The target is hemerythrin from Pseudomonadota.

Target sequence: MNIYEALRESHDEQRKLCAELLASEPNAQLRKQMFKSLKVELEAHAAAEERFLYCPIMMEDAGLSISRHALSEHHEMEEMMEELTTNDPTVQGWLTRAKALCDKVNHHLDEEEKAFFQLSGKLLSDKQKNSLATDYLADFKRMKIKYSN

Starting minibinder: MIDKALKDIRKVLDKHPELKKAKKIFDEMEKSYKKSGKLSKQNLDKLYLVFLALKDYDLAGKVIKVFKGKVLKQ

A model of the two together, with the target as the first chain:
Amino acid sequence: MNIYEALRESHDEQRKLCAELLASEPNAQLRKQMFKSLKVELEAHAAAEERFLYCPIMMEDAGLSISRHALSEHHEMEEMMEELTTNDPTVQGWLTRAKALCDKVNHHLDEEEKAFFQLSGKLLSDKQKNSLATDYLADFKRMKIKYSN
Amino acid sequence: MIDKALKDIRKVLDKHPELKKAKKIFDEMEKSYKKSGKLSKQNLDKLYLVFLALKDYDLAGKVIKVFKGKVLKQ
Repeated sequence: MNIYEALRESHDEQRKLCAELLASEPNAQLRKQMFKSLKVELEAHAAAEERFLYCPIMMEDAGLSISRHALSEHHEMEEMMEELTTNDPTVQGWLTRAKALCDKVNHHLDEEEKAFFQLSGKLLSDKQKNSLATDYLADFKRMKIKYSN
Repeated sequence: MIDKALKDIRKVLDKHPELKKAKKIFDEMEKSYKKSGKLSKQNLDKLYLVFLALKDYDLAGKVIKVFKGKVLKQ
């Protein structure tokens, strides 16, 4: 398994969790549960991805600009998640903001899979792609446990 | 002030053996600073982003604050 296959597993889970969150509209307790599940997946994935994909890529001159943009998008999602965390899911507009987060997530994942993965594939050796997958998966698992508490 | 920041940066990078390229870039910057008093702005941007990715916001902020004060004197 290379790093891109490993990252796509979480990307697919994020897309699924986004769809489930938005489908939970009539049930505030389910909204809270689904948002927590999405937040844990997003935060753990972002932390491990930044450490084991973005960091190696941003060290290359060709990777600096796209890595800065990707980090900026992760920061925007962090701010959106913080707003949703601090507000009651029954408050008017909460679901609209949750939809905005999910739209941002889907846009980010699509852009990353089309552009970032392609550029990074030119910068990483096959050996690096395999070793980064191992490191990412270990860190992702560690961070999921950390953020679940 | 800048010498302290360079030590702090090295201390954090030494804890992360997976960041070999970042440590190499930092070694090159440290050598350049000792020889000429100059620091590469592009490489400092790379280190800033690394510290953001490590969630070390205190050190990321120190990198920005320290170099704003030093770079303007060159």

Every structure and binding outcome here is a prediction from a model, with nothing measured.

Round 1 tries L19->E in a binder loop, where the leucine rests against target C55. This yields a binder predicted to grip the target far less firmly than the starting design, which remains the baseline. The model cannot place the mutant reliably. A likely reason is that a carboxylate loses water at this nonpolar contact and gets too little in return.

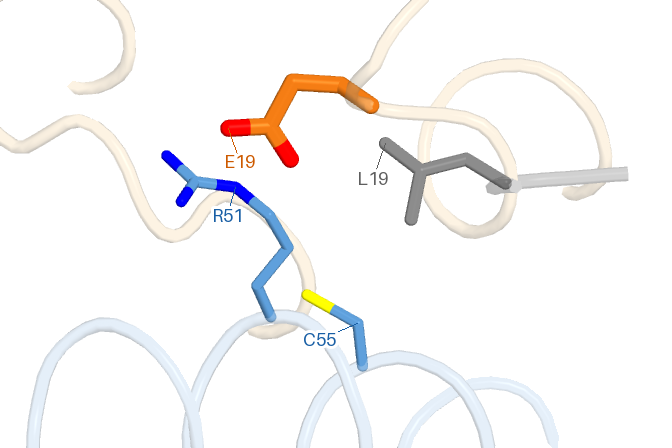
L19->E laid onto the earlier pose near target R51 and C55, with the old side chain in gray, the new one in orange and target residues in blue. Dashes in these pictures mark polar contacts in a single prediction; the discussion ignores those that don't recur across predictions.

Round 2 makes E18->A next door, where the loop glutamate lies against target F52. The predicted binding comes out weaker than the baseline's. Alanine still touches F52, so the contacts alone don't explain the drop.

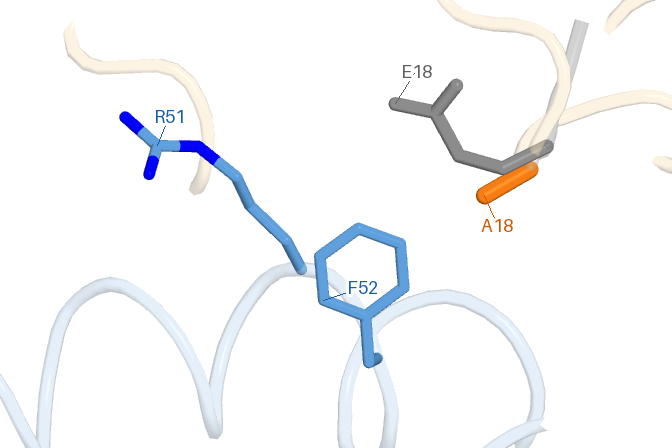
E18->A beside target R51 and F52.

Round 3 tests E18->D at the same contact with target F52, keeping the charge on a shorter side chain. Modelled binding is diminished, and no dependable pose emerges. Since neither alanine nor aspartate can stand in, glutamate's reach may matter, and negative charge alone seems insufficient.

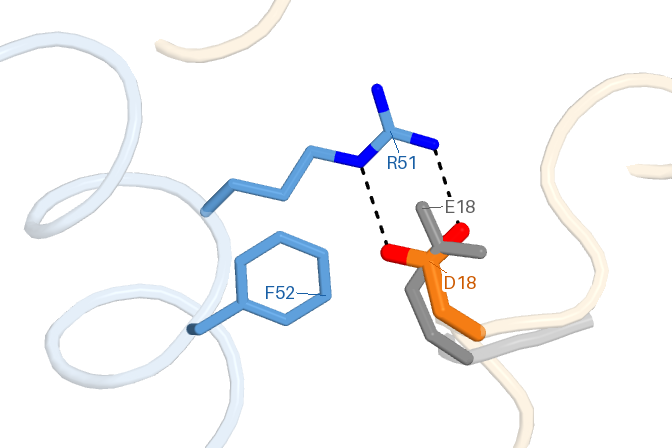
E18->D with target R51 and F52.

Round 4 pairs Q42->N with D45->E in the binder's third helix. Q42 leans on target L64, while D45 only grazes target R68. The pair is expected to improve binding, and it becomes the baseline. N42 keeps the L64 contact, and E45 now meets L64 and forms a salt bridge with R68. The extra methylene plausibly brings the acid within reach of the arginine, though this round cannot divide the credit between the mutations.

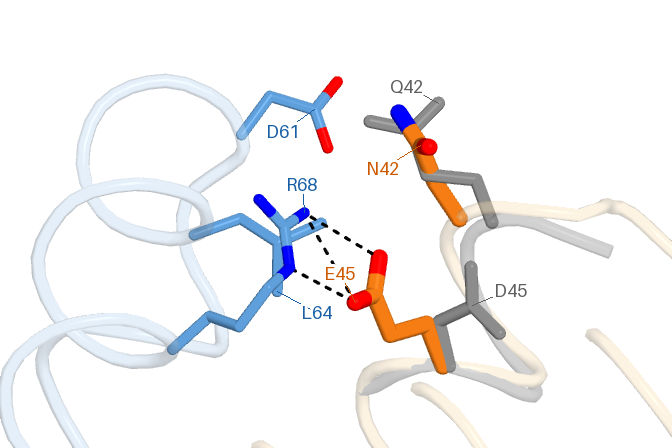
Q42->N and D45->E facing target D61, L64 and R68.

Round 5 combines I25->L in helix 2 with L54->I in helix 3. I25 just brushes target M59, and L54 sits against target R51. Together they are expected to lower affinity sharply, and the binding mode becomes uncertain. Leucine and isoleucine weigh the same but branch at different carbons, so either swap could upset the packing of the binder's helices.

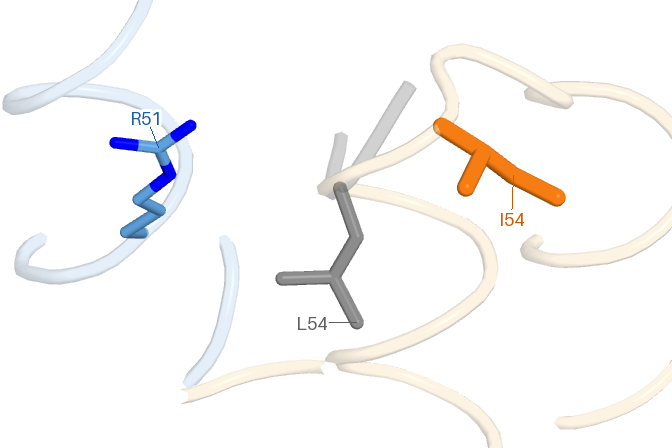
L54->I next to target R51.

Round 6 puts L49->F into helix 3, where the leucine nestles among target M58, R68 and L71. The resulting binder is predicted to hold on much less firmly than the baseline. There is no trustworthy pose to inspect, but a broad, rigid ring probably fits poorly in a space that accommodates leucine.

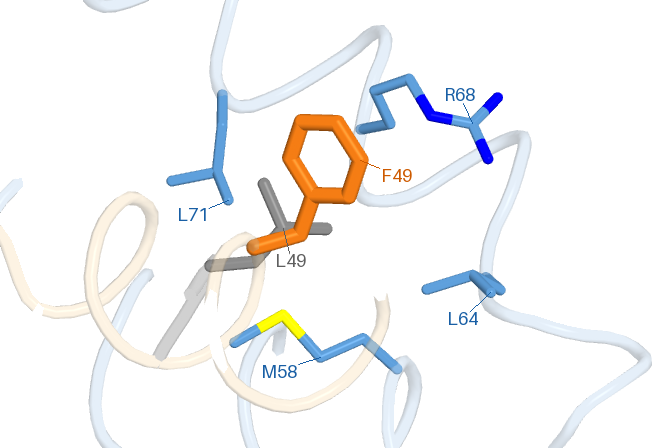
L49->F overlaid on the earlier pose, with target M58, L64, R68 and L71.

Round 7 tries A53->E one helical turn along, where the alanine touches target E50. The computed call is greatly weakened binding, and the model settles on no clear arrangement. The new acid would sit close to E50 and to nonpolar target side chains, so charge repulsion and the cost of burying a charge are both plausible causes.

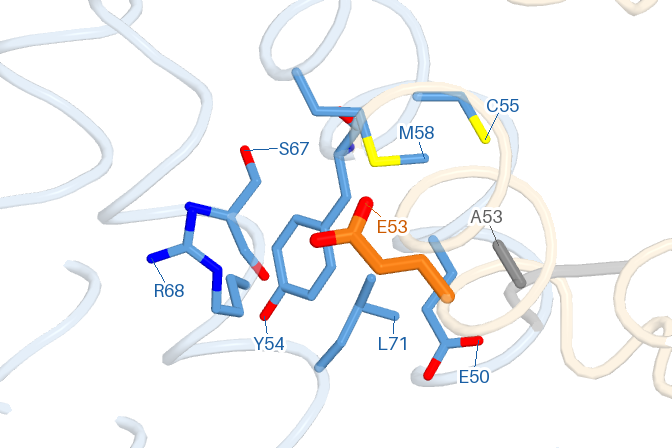
A53->E laid onto the earlier pose, among target residues including E50, C55, M58 and L71.

Round 8 makes K55->R in a binder loop, where the lysine forms salt bridges with target E50 and E78. Predicted binding is enhanced, and R55 joins the baseline. Arginine bridges the same two acids, so the gain involves no new partner. Its wide guanidinium group may simply offer better hydrogen-bond geometry for engaging both at once.

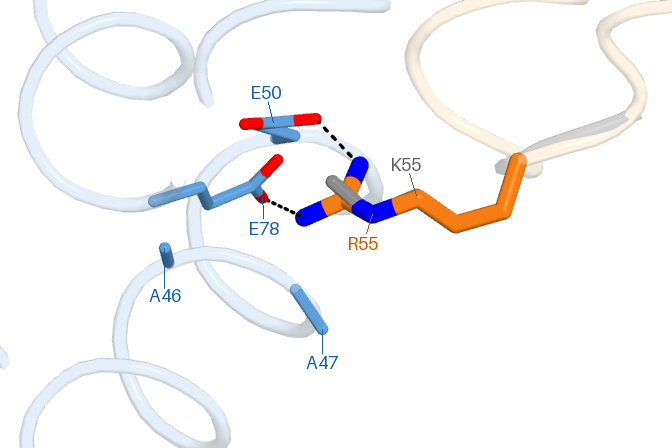
K55->R with target A46, A47, E50 and E78.

Round 9 changes a loop residue that only skims target R51, with H16->Q. The mutation is expected to weaken binding. Glutamine makes no lasting contact with the target, although binder I25 now settles against target M59. These small shifts don't clearly account for the loss; perhaps histidine helps shape the loop.

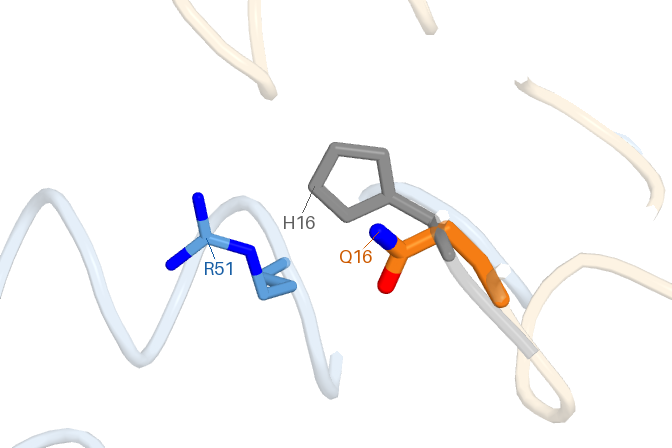
H16->Q near target R51.

Round 10 returns to the leucine between target M58, R68 and L71 with L49->M. This is expected to lower affinity. Methionine keeps those partners and also reaches target L64 and S67, but binder V50 loses its contact with target M58. Touching more residues need not mean fitting better. Taken with the phenylalanine result, this suggests the site prefers leucine's compact, branched shape.

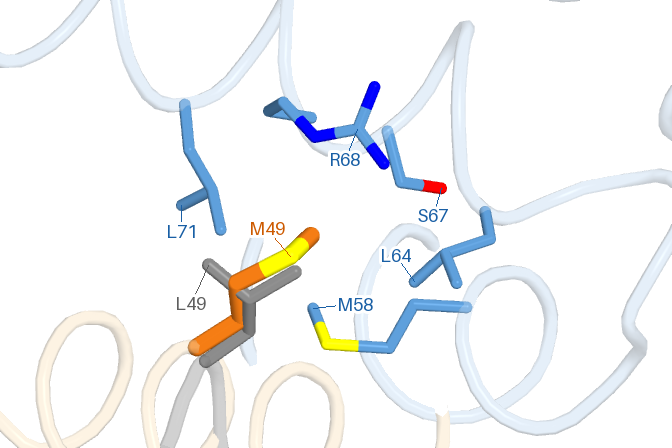
L49->M among target M58, L64, S67, R68 and L71.

Round 11 reverses a charge with E45->K, where the glutamate lies on target L64 and pairs with target R68. The mutant's predicted grip is looser than the baseline's. Lysine hardly reaches L64, the salt bridge is gone, and binder V50 again comes away from target M58. This single mutation supports the idea that an acid opposite R68 is useful.

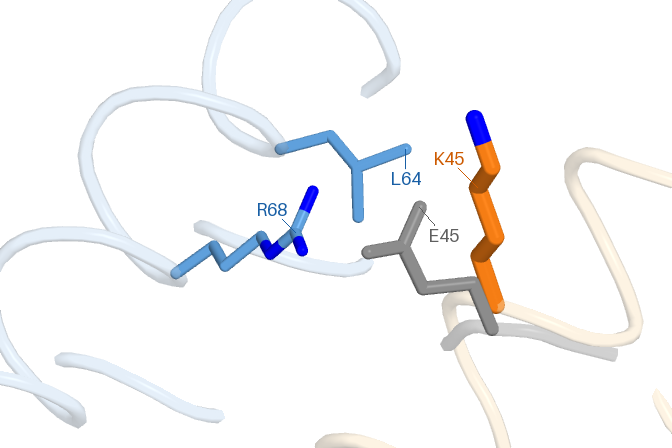
E45->K opposite target L64 and R68.

Round 12 trims helix 2 with I25->V, at a residue in only glancing contact with target M59. The modelled binding is essentially unchanged, and the baseline keeps isoleucine. Valine does sit against M59, which suggests that this edge position tolerates a smaller beta-branched residue and that the closer contact adds little.

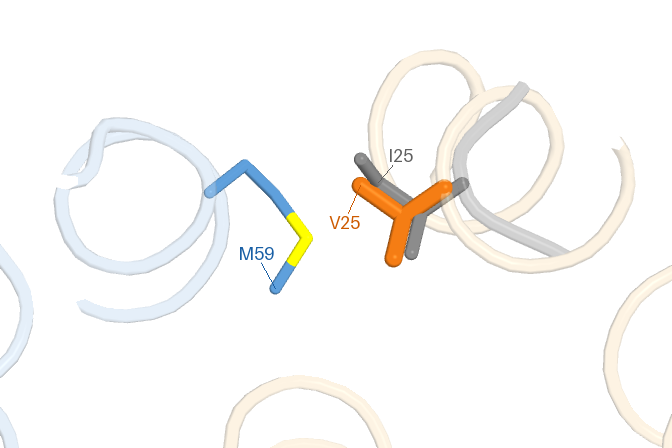
I25->V beside target M59.

Round 13 combines E45->Y and V50->I. E45 touches target L64 and bridges to target R68, while V50 rests on target M58. Computed binding is greatly diminished, with no reliable placement of the binder. Tyrosine cannot supply the salt bridge, and isoleucine may crowd the M58 contact, but their effects can't be separated here.

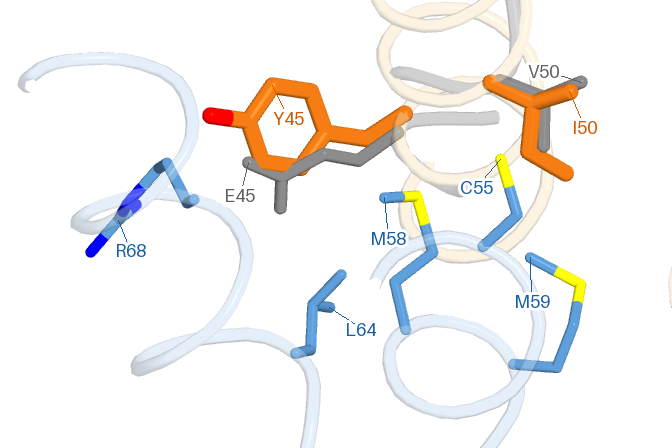
E45->Y and V50->I with target C55, M58, M59, L64 and R68.

Round 14 tries A53->I. In the current baseline, this alanine makes only faint contact with target E50, C55 and L71. The mutation is expected to improve binding by a wide margin, and it is carried forward. Isoleucine fits snugly against those residues and target M58 as well. Other contacts appear too: binder L19 with target R51, binder I25 with target M59, and binder N42 with target D61. Alanine apparently leaves a mostly nonpolar hollow unfilled, and filling it may seat the whole binder better. That reading also fits the poor prediction for glutamate here.

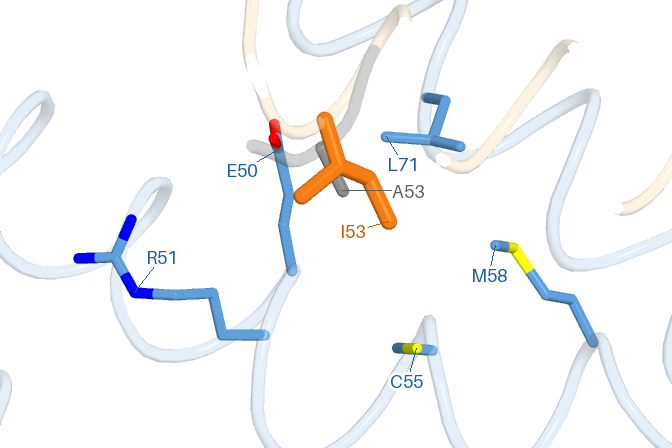
A53->I among target E50, R51, C55, M58 and L71.

Round 15 makes K21->A together with I53->A. The loop lysine lies on target M59 and pairs with target E60, and I53 contacts target E50, C55, M58 and L71. The double mutation is expected to lower affinity steeply. A21 keeps M59 but loses the salt bridge, and A53 scarcely reaches the target. Binder L19, N42 and E45 lose packing against target R51, D61 and R68 respectively, although binder E18 picks up R51. Undoing the previous round could explain much of the drop, so the cost of K21->A alone is unknown.

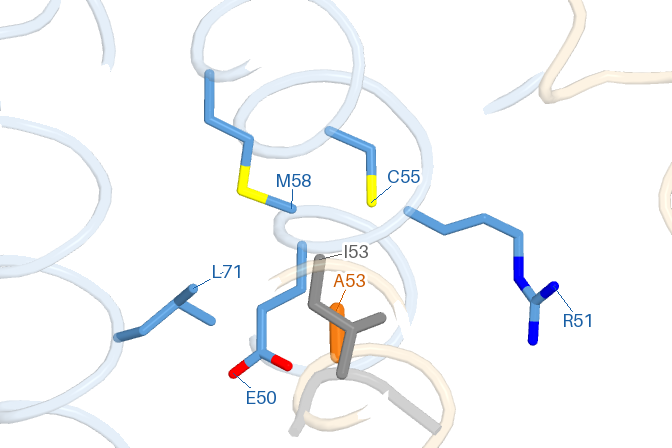
I53->A with target E50, R51, C55, M58 and L71.

Round 16 places two positive charges on helix 3 with N42->K and E45->R. N42 touches target D61 and L64, and E45 lies against target L64 and R68, forming a salt bridge with the latter. This gives a binder predicted to hold the target far more loosely. K42 gains a salt bridge with D61 and binder K21 picks up target P56, but R45 ends up close to the positive R68. Trading attraction for repulsion there probably outweighs the gains, in line with the lysine result at position 45, though K42 may share the blame.

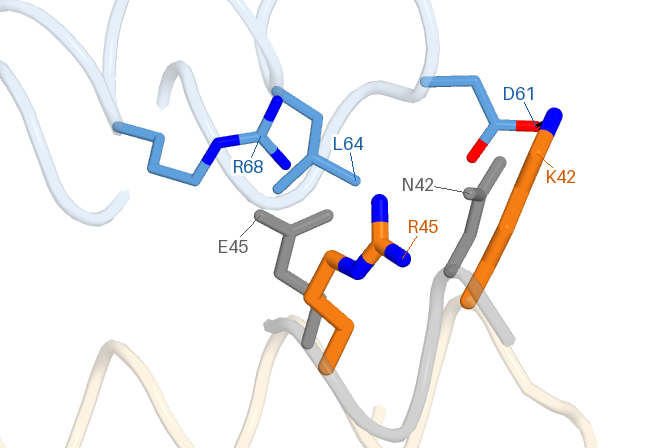
N42->K and E45->R facing target D61, L64 and R68.

Round 17 tests L19->R, replacing a leucine that now rests on both target R51 and C55. The prediction is for much weaker binding than the baseline's. The binder adopts a different pose, in which the arginine has no consistent target partner. With both charges faring badly at this position, the likeliest requirement is a nonpolar side chain.

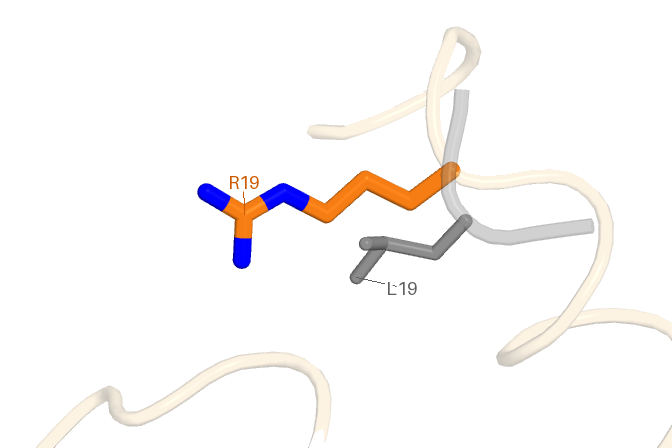
L19->R, with the earlier binder laid onto the new pose and no target residues drawn.

Round 18 enlarges two side chains with A22->L in helix 2 and V50->W in helix 3. A22 lightly touches target M59, and V50 sits on target M58. Modelled binding is strongly diminished. L22 still only grazes M59, while W50 spreads over target C55, M58 and M59. Meanwhile, binder E18 loses target F52, and binder L19 loses target R51 and C55. The added bulk may prop that loop away from the surface, though neither mutation is tested alone.

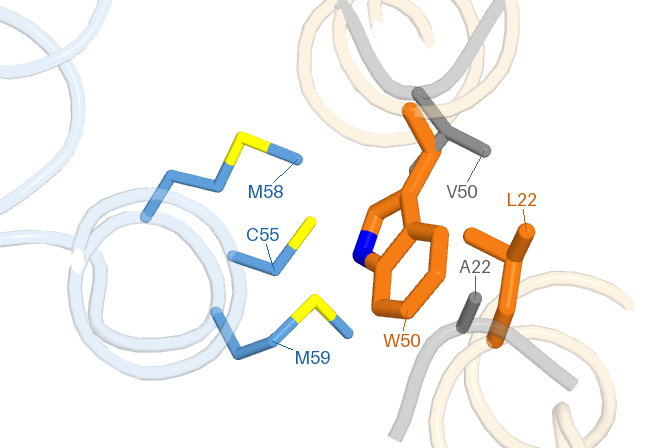
A22->L and V50->W near target C55, M58 and M59.

The best design overall is the one from round 14, which carries Q42->N, D45->E, A53->I and K55->R. It is predicted to bind far better than the starting design, and its interface is modelled with confidence.

Final sequence: MIDKALKDIRKVLDKHPELKKAKKIFDEMEKSYKKSGKLSKNNLEKLYLVFLILRDYDLAGKVIKVFKGKVLKQ

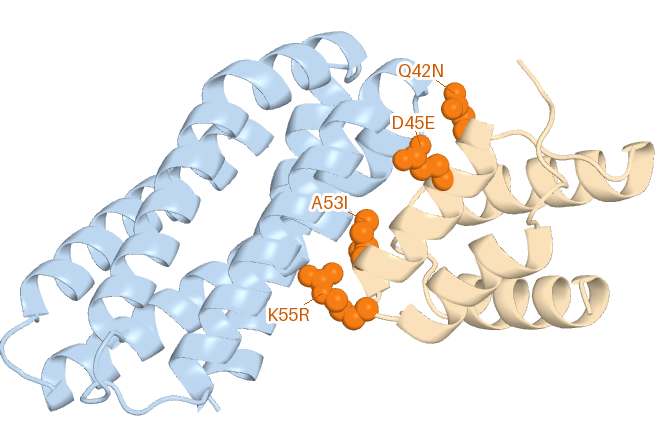
The whole final complex, with the target in pale blue, the binder in pale orange and side chains that differ from the start as orange spheres.

For this target, the predictions favor a closely fitted aliphatic center with complementary charges around it. Binder helix 3 supplies that center, with L49, V50 and I53 covering the patch around target C55, M58 and L71. Position 53 does best with a branched hydrophobe larger than alanine, and position 49 with leucine. Alongside, the models favor nonpolar L19 against target R51 and C55, and the full length of E18 against target F52. Either isoleucine or valine serves at binder position 25, near target M59.

At the rim, the predictions favor arginine at binder position 55 for target E50 and E78, and glutamate at position 45 for target R68. Binder K21 pairs with target E60, and binder K46 pairs with target D61 while hydrogen bonding to the backbone of target M59. Both lysines look worth keeping, although neither one's contribution is isolated.

The models argue against a charge at binder position 19, an acid at 53, a positive residue at 45, and phenylalanine or methionine at 49. Replacing H16 also calls for caution, as do extra bulk at 50 and the leucine and isoleucine swaps at 25 and 54, though the evidence on bulk and swaps comes only from paired mutations. Added size seems to pay where there is a gap to fill or a partner to reach, and to cost where it displaces neighboring contacts.